# Mutating an antibody against a Thalassotalea HPt domain

We start with an antibody Fv lying across a mostly helical surface of its target, an HPt domain-containing protein from Thalassotalea. None of the binders we will meet has been made or tested, so every structure and every effect on binding is a prediction.

The target: MEHLNTQIISEYTKALGKDVFLQTIDLYEQQAATYFTHLAEAVAKADYHAWQQHCHIMKSAAGNVGLNSLHQLLGSVEYSKDDFSQLNNELLKMRELHQLSLVELKKWLA

The starting design: VH: EVQLVESGGGLVQPGGSLRLSCAASGFNIAIFAMHWVRQSPGKGLEWVARIGRGPSDTRYADSVKGRFTISADTSKNTAYLQMNSLRAEDTAIYYCSRAMFLDMGIIEYWGQGTLVTVSS VL: DIQMTQSPILLSASVGDRVTITCRASQDIDGDLAWYQQRTNGSPRLLIYSDGLPYSGVPSRFSGSRSGTDFTLTISSLQPEDIADYYCQQYDSDPVTFGAGTKVEIK

Modelled complex:
């Protein structure tokens, strides 16, 4: 599982059970859609502070559910000074990595 | 709708014990971190304890460590604070609270509070 | 523990005034700051998190900002219902800690 912290996920599922962890992932997915919307708005408005705020929040949420690669990507661009054309490219990478990571996670839990 | 209802406060002598309850509705308590935060005129708002997303993921303020125990019963959707060896300085309104999902430190919902008075 | 130094302790202003409450962290807290409102006989209510993101349903006159370890809550046009105590809180590291509070009243 290339994009996952499987040790944290195993500890989490051991503590909560798979059914409760799956409910936790459903909540994460719902909230992530909001974070991506806000990141897209930050890019559209050229707002570095809003970009940093939402990267920081999403990084925390991703880390909490074991999405290691997404957590790293968010951390790497949170304080970026790149122009917003480049930050938009990073946002596209985040969306792709998010989807791939959730597919891996659901396969790992099956 | 999210609701948190505390109960179990009251007047108790120093050295005594109380158990606070926090009945949660509108969400599954197992998914969110829960806190107890107390408020007194001399100390203001003071974090007391947190239970994370499992029965062993607990944290305590140094002032209550060893005397207080936070727990949860997921079948009753209820959190608890067992308070032992109570001291006068534990006198406060005790709030049950639920953390925001994204960060366990952000307190999203607060109960109405229950008063604990420790006095001879 | 991270100390949160909040000022002023008491703020008196007229309806419509712009009011500002400040909170200083004793060390870098990386924007992990929340603001709470507590009306008389009420429980605290989340207003702002992540130094400036408004919580759902919070009126737009409330805003937060950051300069280093200095954080500011601004009410752009004070309303009568804004009479309350206001608290900052850091959540960067355990234990989470609160400022001592600011009482806002109408002259």
């Amino acid at each position: 599982m290339e994009h996952l912290n499987t040790q944290i996920i195993s500890e989490y599922t051991k503590a909560l059970g798979k059914d409760v962890f799956l409910q936790t992932i459903d909540l994460y997915e719902q909230q992530a859609a909001t974070y991506f919307t806000h990141l897209a708005e930050a890019v559209a408005k050229a707002d570095y502070h809003a970009w940093q705020q939402h990267c920081h929040i999403m990084k925390s949420a991703a880390g909490n559910v074991g999405l290691n690669s997404l957590h790293q990507l968010l951390g790497s661009v949170e304080y970026s000074k790149d122009d917003f054309s480049q930050l938009n490219n990073e946002l596209l990478k985040m969306r792709e990595l998010h989807q791939l990571s959730l597919v891996e996670l659901k396969k790992w839990l099956a | 709708e999210v609701q948190l209802v505390e109960s179990g406060g009251g007047l108790v002598q120093p050295g005594g014990s109380l158990r606070l309850s926090c009945a949660a509705s509108g969400f599954n308590i197992a998914i969110f971190a829960m806190h107890w935060v107390r408020q007194s005129p001399g100390k203001g708002l003071e974090w007391v304890a947190r239970i994370g997303r499992g029965p062993s993921d607990t944290r305590y303020a140094d002032s209550v460590k060893g005397r207080f125990t936070i727990s949860a019963d997921t079948s009753k959707n209820t959190a608890y604070l067992q308070m032992n060896s109570l001291r006068a300085e534990d006198t406060a309104i005790y709030y049950c609270s639920r953390a925001m999902f994204l960060d366990m430190g952000i307190i999203e919902y607060w109960g109405q509070g229950t008063l604990v008075t420790v006095s001879s | 523990d991270i100390q949160m130094t909040q000022s002023p302790i008491l703020l008196s202003a007229s309806v419509g005034d712009r009011v500002t409450i400040t909170c200083r962290a004793s060390q870098d807290i990386d924007g992990d700051l929340a603001w709470y409102q507590q009306r008389t006989n009420g429980s605290p209510r989340l207003l702002i998190y992540s130094d400036g993101l408004p919580y759902s349903g919070v009126p737009s006159r409330f805003s937060g900002s950051r300069s280093g370890t200095d954080f500011t809550l601004t009410i752009s046009s004070l309303q009568p219902e804004d009479i309350a105590d206001y608290y900052c809180q850091q959540y960067d590291s355990d234990p989470v800690t609160f400022g001592a509070g600011t009482k806002v009243e109408i002259k």

Numbering runs sequentially along each chain, without an antibody scheme. Binder residues carry the label heavy or light, and all others belong to the target.

In CDR-H3, heavy F101 rests against target T24, L27, Y28 and Q31. Heavy L102 meets Y35 and I57 while its backbone hydrogen-bonds to S60 and N64. From the other loops, heavy F32 leans on L27 and heavy R53 on Y12.

In CDR-L1, light D32 hydrogen-bonds to target H56, and light D30 to Y79, close to the like charge of E78. In CDR-L2, light D51 bonds to H49, the backbone of light S50 bonds to Q53, and light L53 lies against Q53 and I57.

Each variant is built on the best design so far, the incumbent, and compared with it.

## Light Y49D

With light Y49D, predicted binding goes down sharply. This framework tyrosine only grazes target I57, yet with aspartate the antibody can no longer be placed reliably. So faint a contact hardly explains the loss, though a charge may be unwelcome beside isoleucine, or the ring may support CDR-L2. We keep the tyrosine.

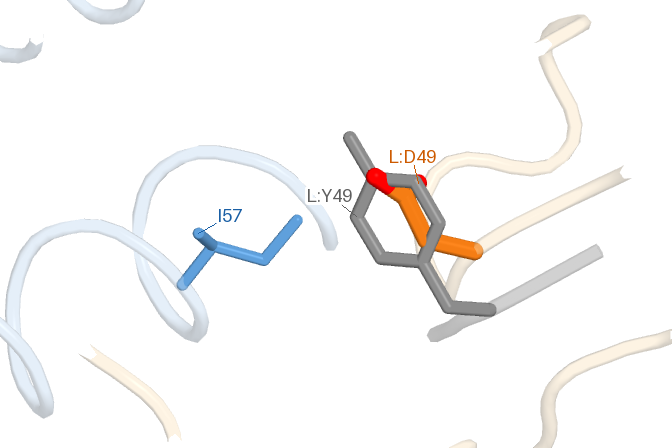
Light Y49D beside target I57, with the old side chain in gray, the new one in orange and the target in blue. In every panel, a dashed line is a polar contact in that particular model; the text follows the consensus of the predictions, so the two can differ.

## Light G52S

Under light G52S, interaction with the target is predicted to be favoured. Glycine hardly reaches target Q53, whereas serine hydrogen-bonds to it. Elsewhere, heavy D103 gains a bond to S60 and heavy L102 leaves Y35. The likely benefit is a small polar side chain placed where the glutamine's amide can use it. This variant becomes the incumbent.

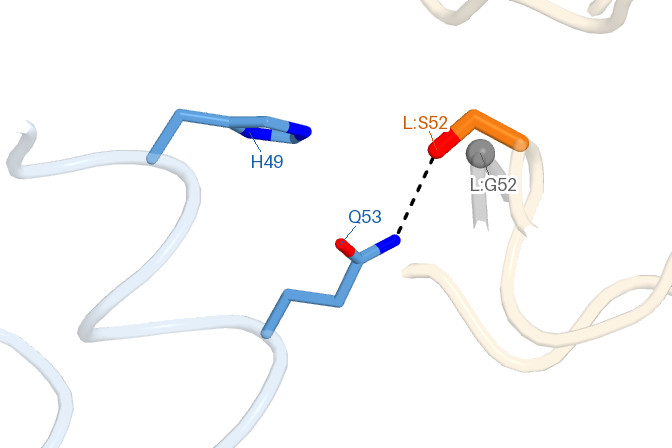
Light G52S with target H49 and Q53.

## Light L53T

The light L53T variant is a much weaker predicted binder than the incumbent. Leucine now sits against target Q53 and H54, and threonine leaves the complex without a dependable arrangement. Being shorter, more polar and branched next to the backbone, it probably cannot cover the same surface. Leucine stays.

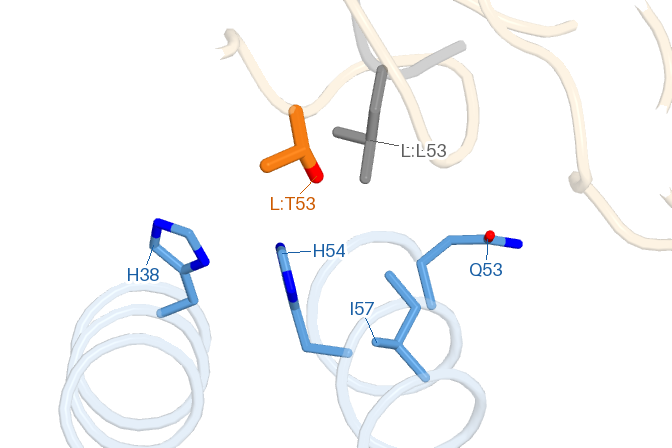
Light L53T with target H38, Q53, H54 and I57.

## Light L53N

The light L53N variant is expected to lose affinity. Where leucine settles onto target Q53 and H54, asparagine merely brushes them and I57. CDR-H3 shifts too: heavy L102 picks up Q31, Y35 and A61, while heavy F101 loses Q31 and heavy D103 its bond to S60. Asparagine roughly shares leucine's outline, which suggests that nonpolar character matters here. The incumbent stands.

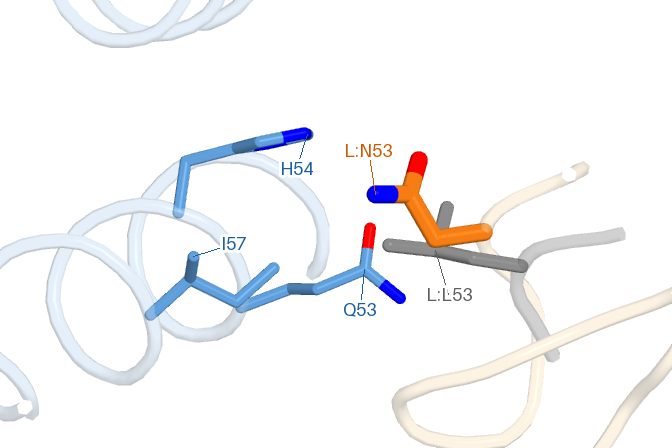
Light L53N with target Q53, H54 and I57.

## Light D30Y/S52G

What happens to computed binding with light D30Y/S52G is that it falls steeply. In the incumbent, light D30 lies against target H56 and hydrogen-bonds to it and Y79, while tyrosine only skims Y79. Returning to glycine also gives up the serine's bond to Q53. Any relief from removing a charge near E78 seems outweighed, though we cannot divide the cost between the mutations. We take neither.

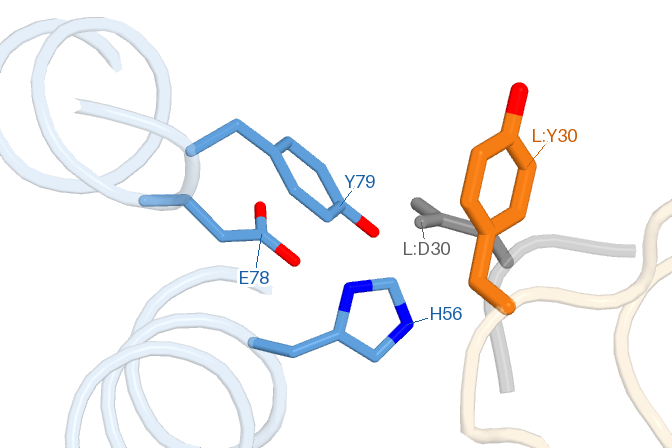
Light D30Y with target H56, E78 and Y79.

## Light D30E/L53Q

Under light D30E/L53Q, the modelled interaction is disfavoured. Glutamate remains near the negative charge of target E78 but loses the bonds to H56 and Y79, so it appears to keep the aspartate's liability without its benefits. Glutamine holds on to Q53 and lets go of H54. Light S50 gains contact with I57, but the pair still falls short and is dropped.

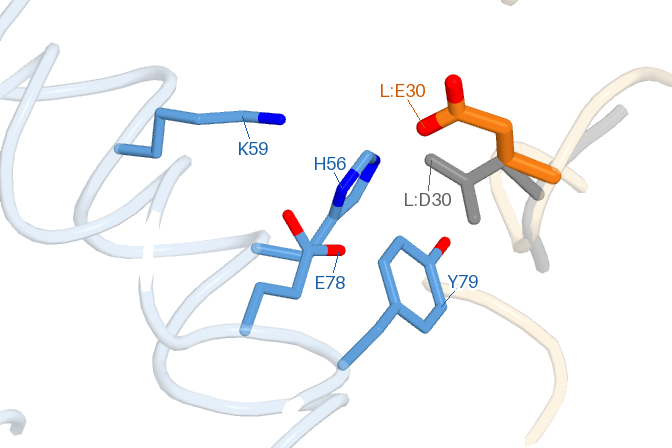
Light D30E with target H56, K59, E78 and Y79.

## Heavy P55V / light L53V

The heavy P55V / light L53V variant is predicted to be a far weaker binder than the incumbent. Neither residue at heavy 55 engages the target steadily. Light V53 retains target Q53 but not H54, light S50 picks up I57, and heavy D103 loses its bond to S60. Valine may be too short to replace leucine, although removing a proline could also unsettle CDR-H2. Both mutations are set aside.

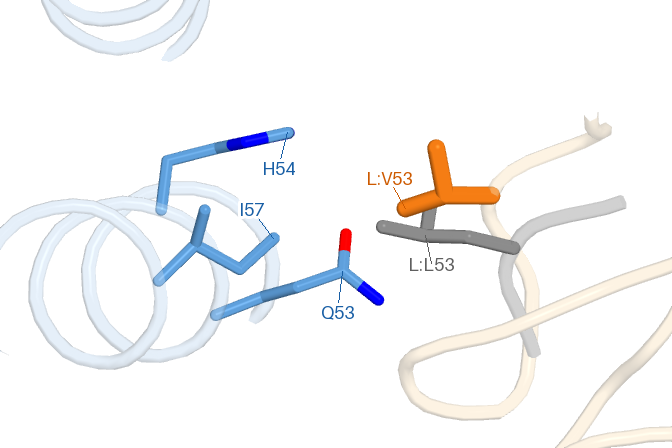
Light L53V with target Q53, H54 and I57.

## Light D30L/L53V

The light D30L/L53V variant is expected to lose a great deal of affinity. It finds no trustworthy placement, so we can reason only from what is removed. Leucine cannot reproduce the aspartate's hydrogen bonds to target H56 and Y79, and valine shortens the side chain that covers Q53 and H54. Disturbing both loops may leave the light chain poorly anchored. We stay with the incumbent.

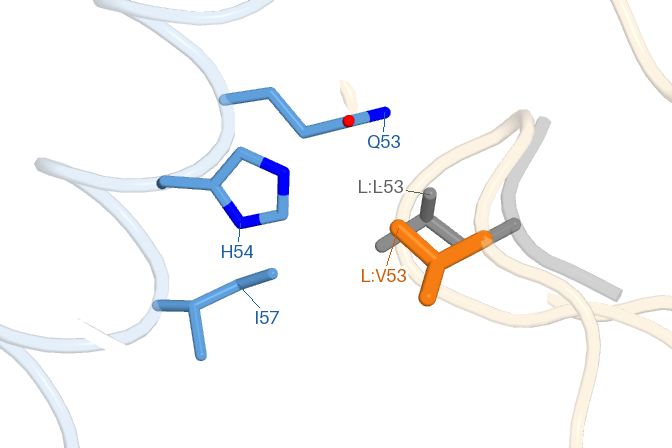
Light L53V beside target Q53, H54 and I57.

## Heavy G54D/F101G

With heavy G54D/F101G, predicted binding stays about where it is. The ring that covers target T24, L27, Y28 and Q31 is gone, and glycine only grazes L27 and Q31. But heavy L102 moves onto L27 and Y28, leaving I57, and both it and heavy D103 lose their bonds to S60.

Meanwhile, heavy 54 trades a faint touch on A15 for contact with Y12, and heavy N28 bonds to Q23. These gains plausibly offset the losses, so we cannot conclude that the ring is dispensable by itself. The pair is not carried forward.

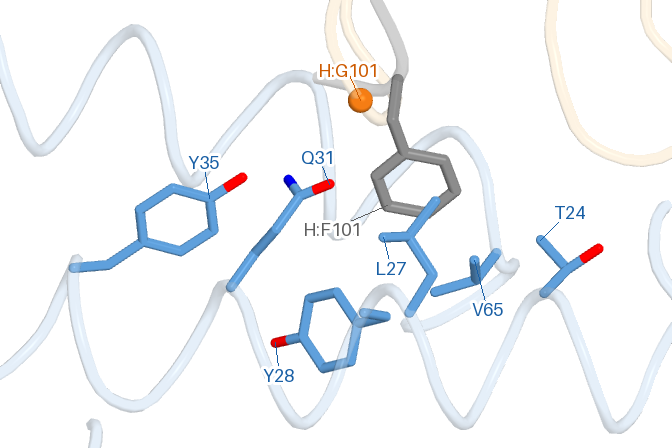
Heavy F101G with target T24, L27, Y28, Q31, Y35 and V65.

## Heavy S56E

Under heavy S56E, the computed interaction is essentially unaffected. Neither serine nor glutamate makes lasting contact with the target, so the added charge presumably faces solvent. Heavy D103 loses its bond to S60 at no evident cost. The incumbent is unchanged.

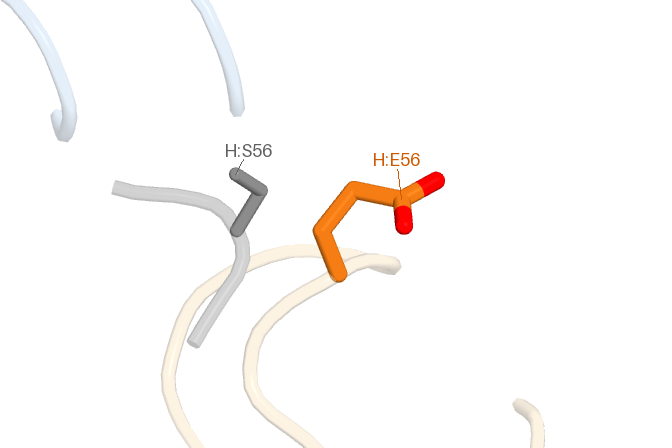
Heavy S56E, with no target residue near enough to draw.

## Heavy I31N

The heavy I31N variant is a weaker predicted binder than the incumbent. Isoleucine loosely spans target V20, Q23, T24 and L27, while asparagine bonds to T24 and rests on L27. That looks like progress, so the contacts do not explain the result. Perhaps stripping water from an amide on this partly hydrophobic patch costs more than the bond repays. We keep isoleucine.

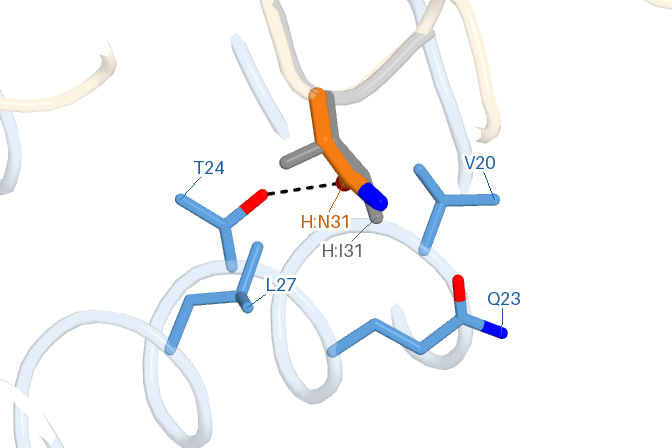
Heavy I31N with target V20, Q23, T24 and L27.

## Light D30L/L53G

The light D30L/L53G variant is predicted to suffer a large loss of affinity, and how it would sit is uncertain. Glycine has no side chain to lay over target Q53 and H54, and leucine offers no polar group to H56 or Y79. Either loss could matter, and neither mutation is kept.

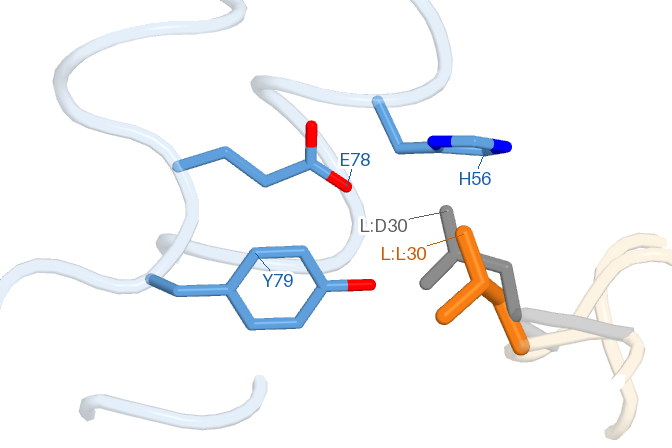
Light D30L, with the variant overlaid on the earlier design's pose, beside target H56, E78 and Y79.

## Heavy F101L / light L53E

With heavy F101L / light L53E, modelled binding goes down. Heavy L101 retains target L27, Y28 and Q31 but misses T24. Light E53 stays against H54 and hydrogen-bonds to it and H38, while leaving Q53. Heavy I31 also settles onto L27, heavy L102 meets Y35, and light Y49 bonds to Y35. The additions apparently fail to repay the lost nonpolar contact, though either mutation could be responsible. The incumbent holds.

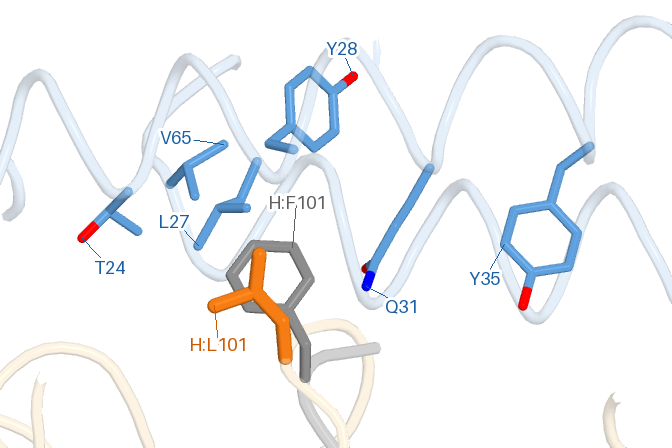
Heavy F101L with target T24, L27, Y28, Q31, Y35 and V65.

## Heavy L102A/M104H

Under heavy L102A/M104H, interaction with the target is predicted to be strongly favoured. Alanine gives up the leucine's contact with target I57, but its backbone keeps the bond to S60 and adds bonds to N64 and the backbone of A61. Histidine lies against N64, which methionine scarcely reaches. Heavy N28 also bonds to Q23, while heavy D103 releases S60.

A smaller side chain may let the loop's backbone approach the helix, with the flat histidine ring supporting it. Because the mutations arrive together, the credit goes to the pair, and both enter the new incumbent.

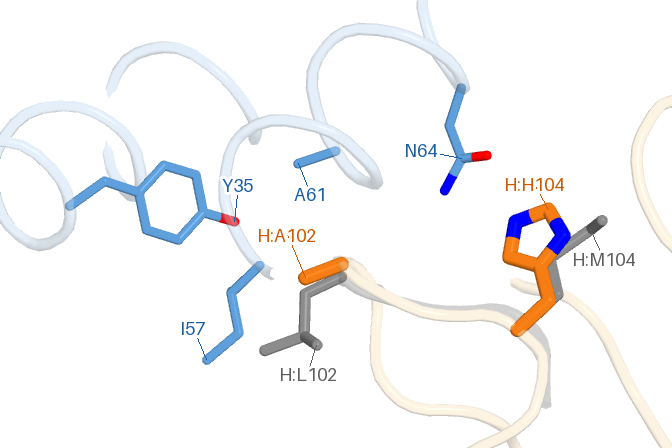
Heavy L102A/M104H with target Y35, I57, A61 and N64.

## Heavy S56L / light G31I

The heavy S56L / light G31I variant is a stronger predicted binder than the incumbent. Neither original residue has a steady partner. Now heavy L56 brushes target E11, and light I31 nestles against Q52, Q53 and H56. Light D30 also gains a bond to Q52, and light Y49 closes onto I57.

Polar residues have carbon surfaces that a hydrophobic side chain can cover, and isoleucine may exploit that, though neither mutation is tried alone. Both go forward in the new incumbent.

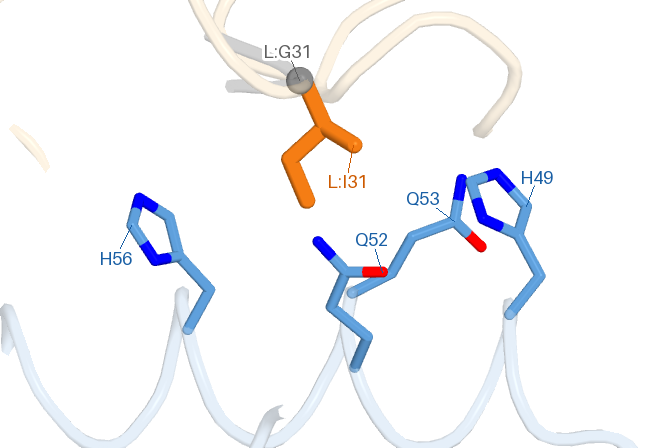
Light G31I with target H49, Q52, Q53 and H56.

## Heavy D57E/A99G

The heavy D57E/A99G variant is expected to keep roughly the incumbent's affinity. Neither position holds the target before or after. Heavy P55 replaces heavy R53 against target Y12, and the backbone of heavy F101 bonds to N64. This looks like an even exchange, and we leave the incumbent as it is.

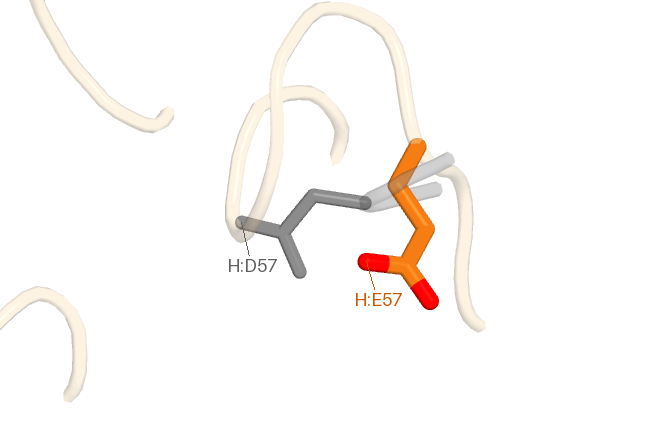
Heavy D57E, with no target residue close enough to show.

## Light L53E

What happens to predicted binding with light L53E alone is that it goes down. Glutamate swaps the leucine's close fit on target Q53 and H54 for a hydrogen bond to H54. Heavy R53 gains L16 and heavy A102 gains I57 and A61, but heavy N28 loses Q23 and light Y49 loses I57. As with the other replacements here, leucine's combination of reach and nonpolar surface seems hard to match. It stays.

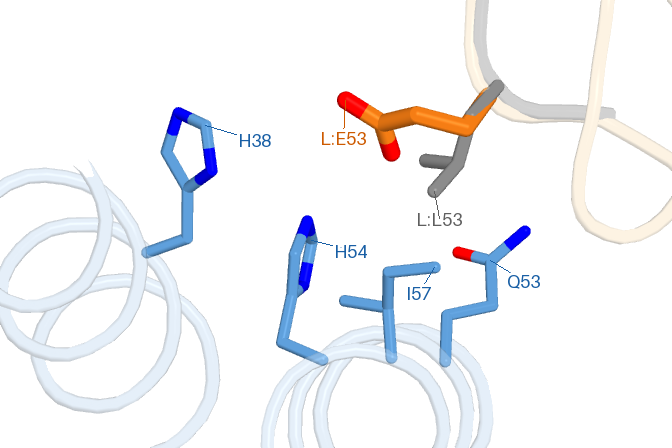
Light L53E with target H38, Q53, H54 and I57.

## Heavy N28V / light S52T

Under heavy N28V / light S52T, the modelled interaction is largely unaffected. Threonine preserves the serine's hydroxyl and its bond to target Q53. Valine cannot keep the asparagine's bond to Q23 and only grazes it, and light Y49 slips off I57, which suggests that those contacts are secondary. Neither mutation is adopted.

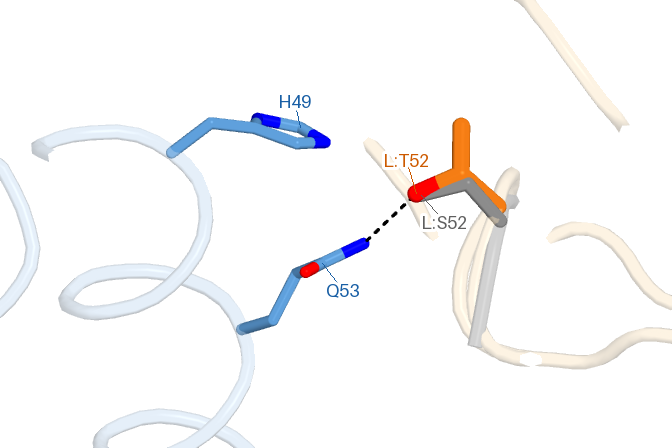
Light S52T with target H49 and Q53.

## The design with heavy S56L/L102A/M104H and light G31I/G52S

Our best design overall carries heavy S56L/L102A/M104H and light G31I/G52S. It is predicted to bind far better than the starting design, and its interface is modelled with confidence.

Its sequence: VH: EVQLVESGGGLVQPGGSLRLSCAASGFNIAIFAMHWVRQSPGKGLEWVARIGRGPLDTRYADSVKGRFTISADTSKNTAYLQMNSLRAEDTAIYYCSRAMFADHGIIEYWGQGTLVTVSS VL: DIQMTQSPILLSASVGDRVTITCRASQDIDIDLAWYQQRTNGSPRLLIYSDSLPYSGVPSRFSGSRSGTDFTLTISSLQPEDIADYYCQQYDSDPVTFGAGTKVEIK

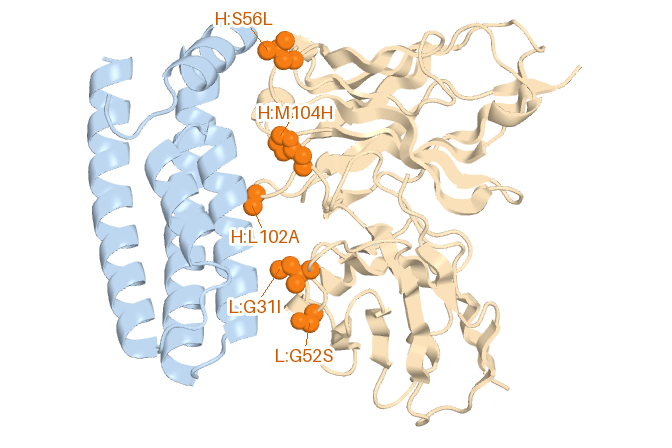
The whole final complex, with the target in pale blue, the binder in pale orange and side chains that differ from the start as orange spheres.

So what does this target want? Along its helix from H49 to I57, the predictions favour short polar side chains interleaved with aliphatic ones. Light D30 bonds to Q52 and the loop residue Y79, light D32 to H56, and light D51 to H49 and Q53. A small hydroxyl side chain at light 52 also serves Q53. Light L53 covers Q53 and H54, and light I31, introduced with heavy L56, covers Q52, Q53 and H56.

Near target S60 and N64, they favour backbone hydrogen bonds from CDR-H3, with a small residue at heavy 102 paired with histidine at heavy 104. Around T24 and L27, nonpolar heavy I31, heavy F32 and heavy F101 carry the contact, although a rearranged interface can apparently make up for that last ring. Heavy 56 and heavy 57 lie at the edge and tolerate glutamate.

The predictions argue against aspartate at light 49, asparagine at heavy 31, and shorter or polar residues at light 53. They also give no support to replacing light D30, though it changes only alongside other mutations. Above all, they caution against trading a nonpolar side chain that already meets the target for a new hydrogen bond.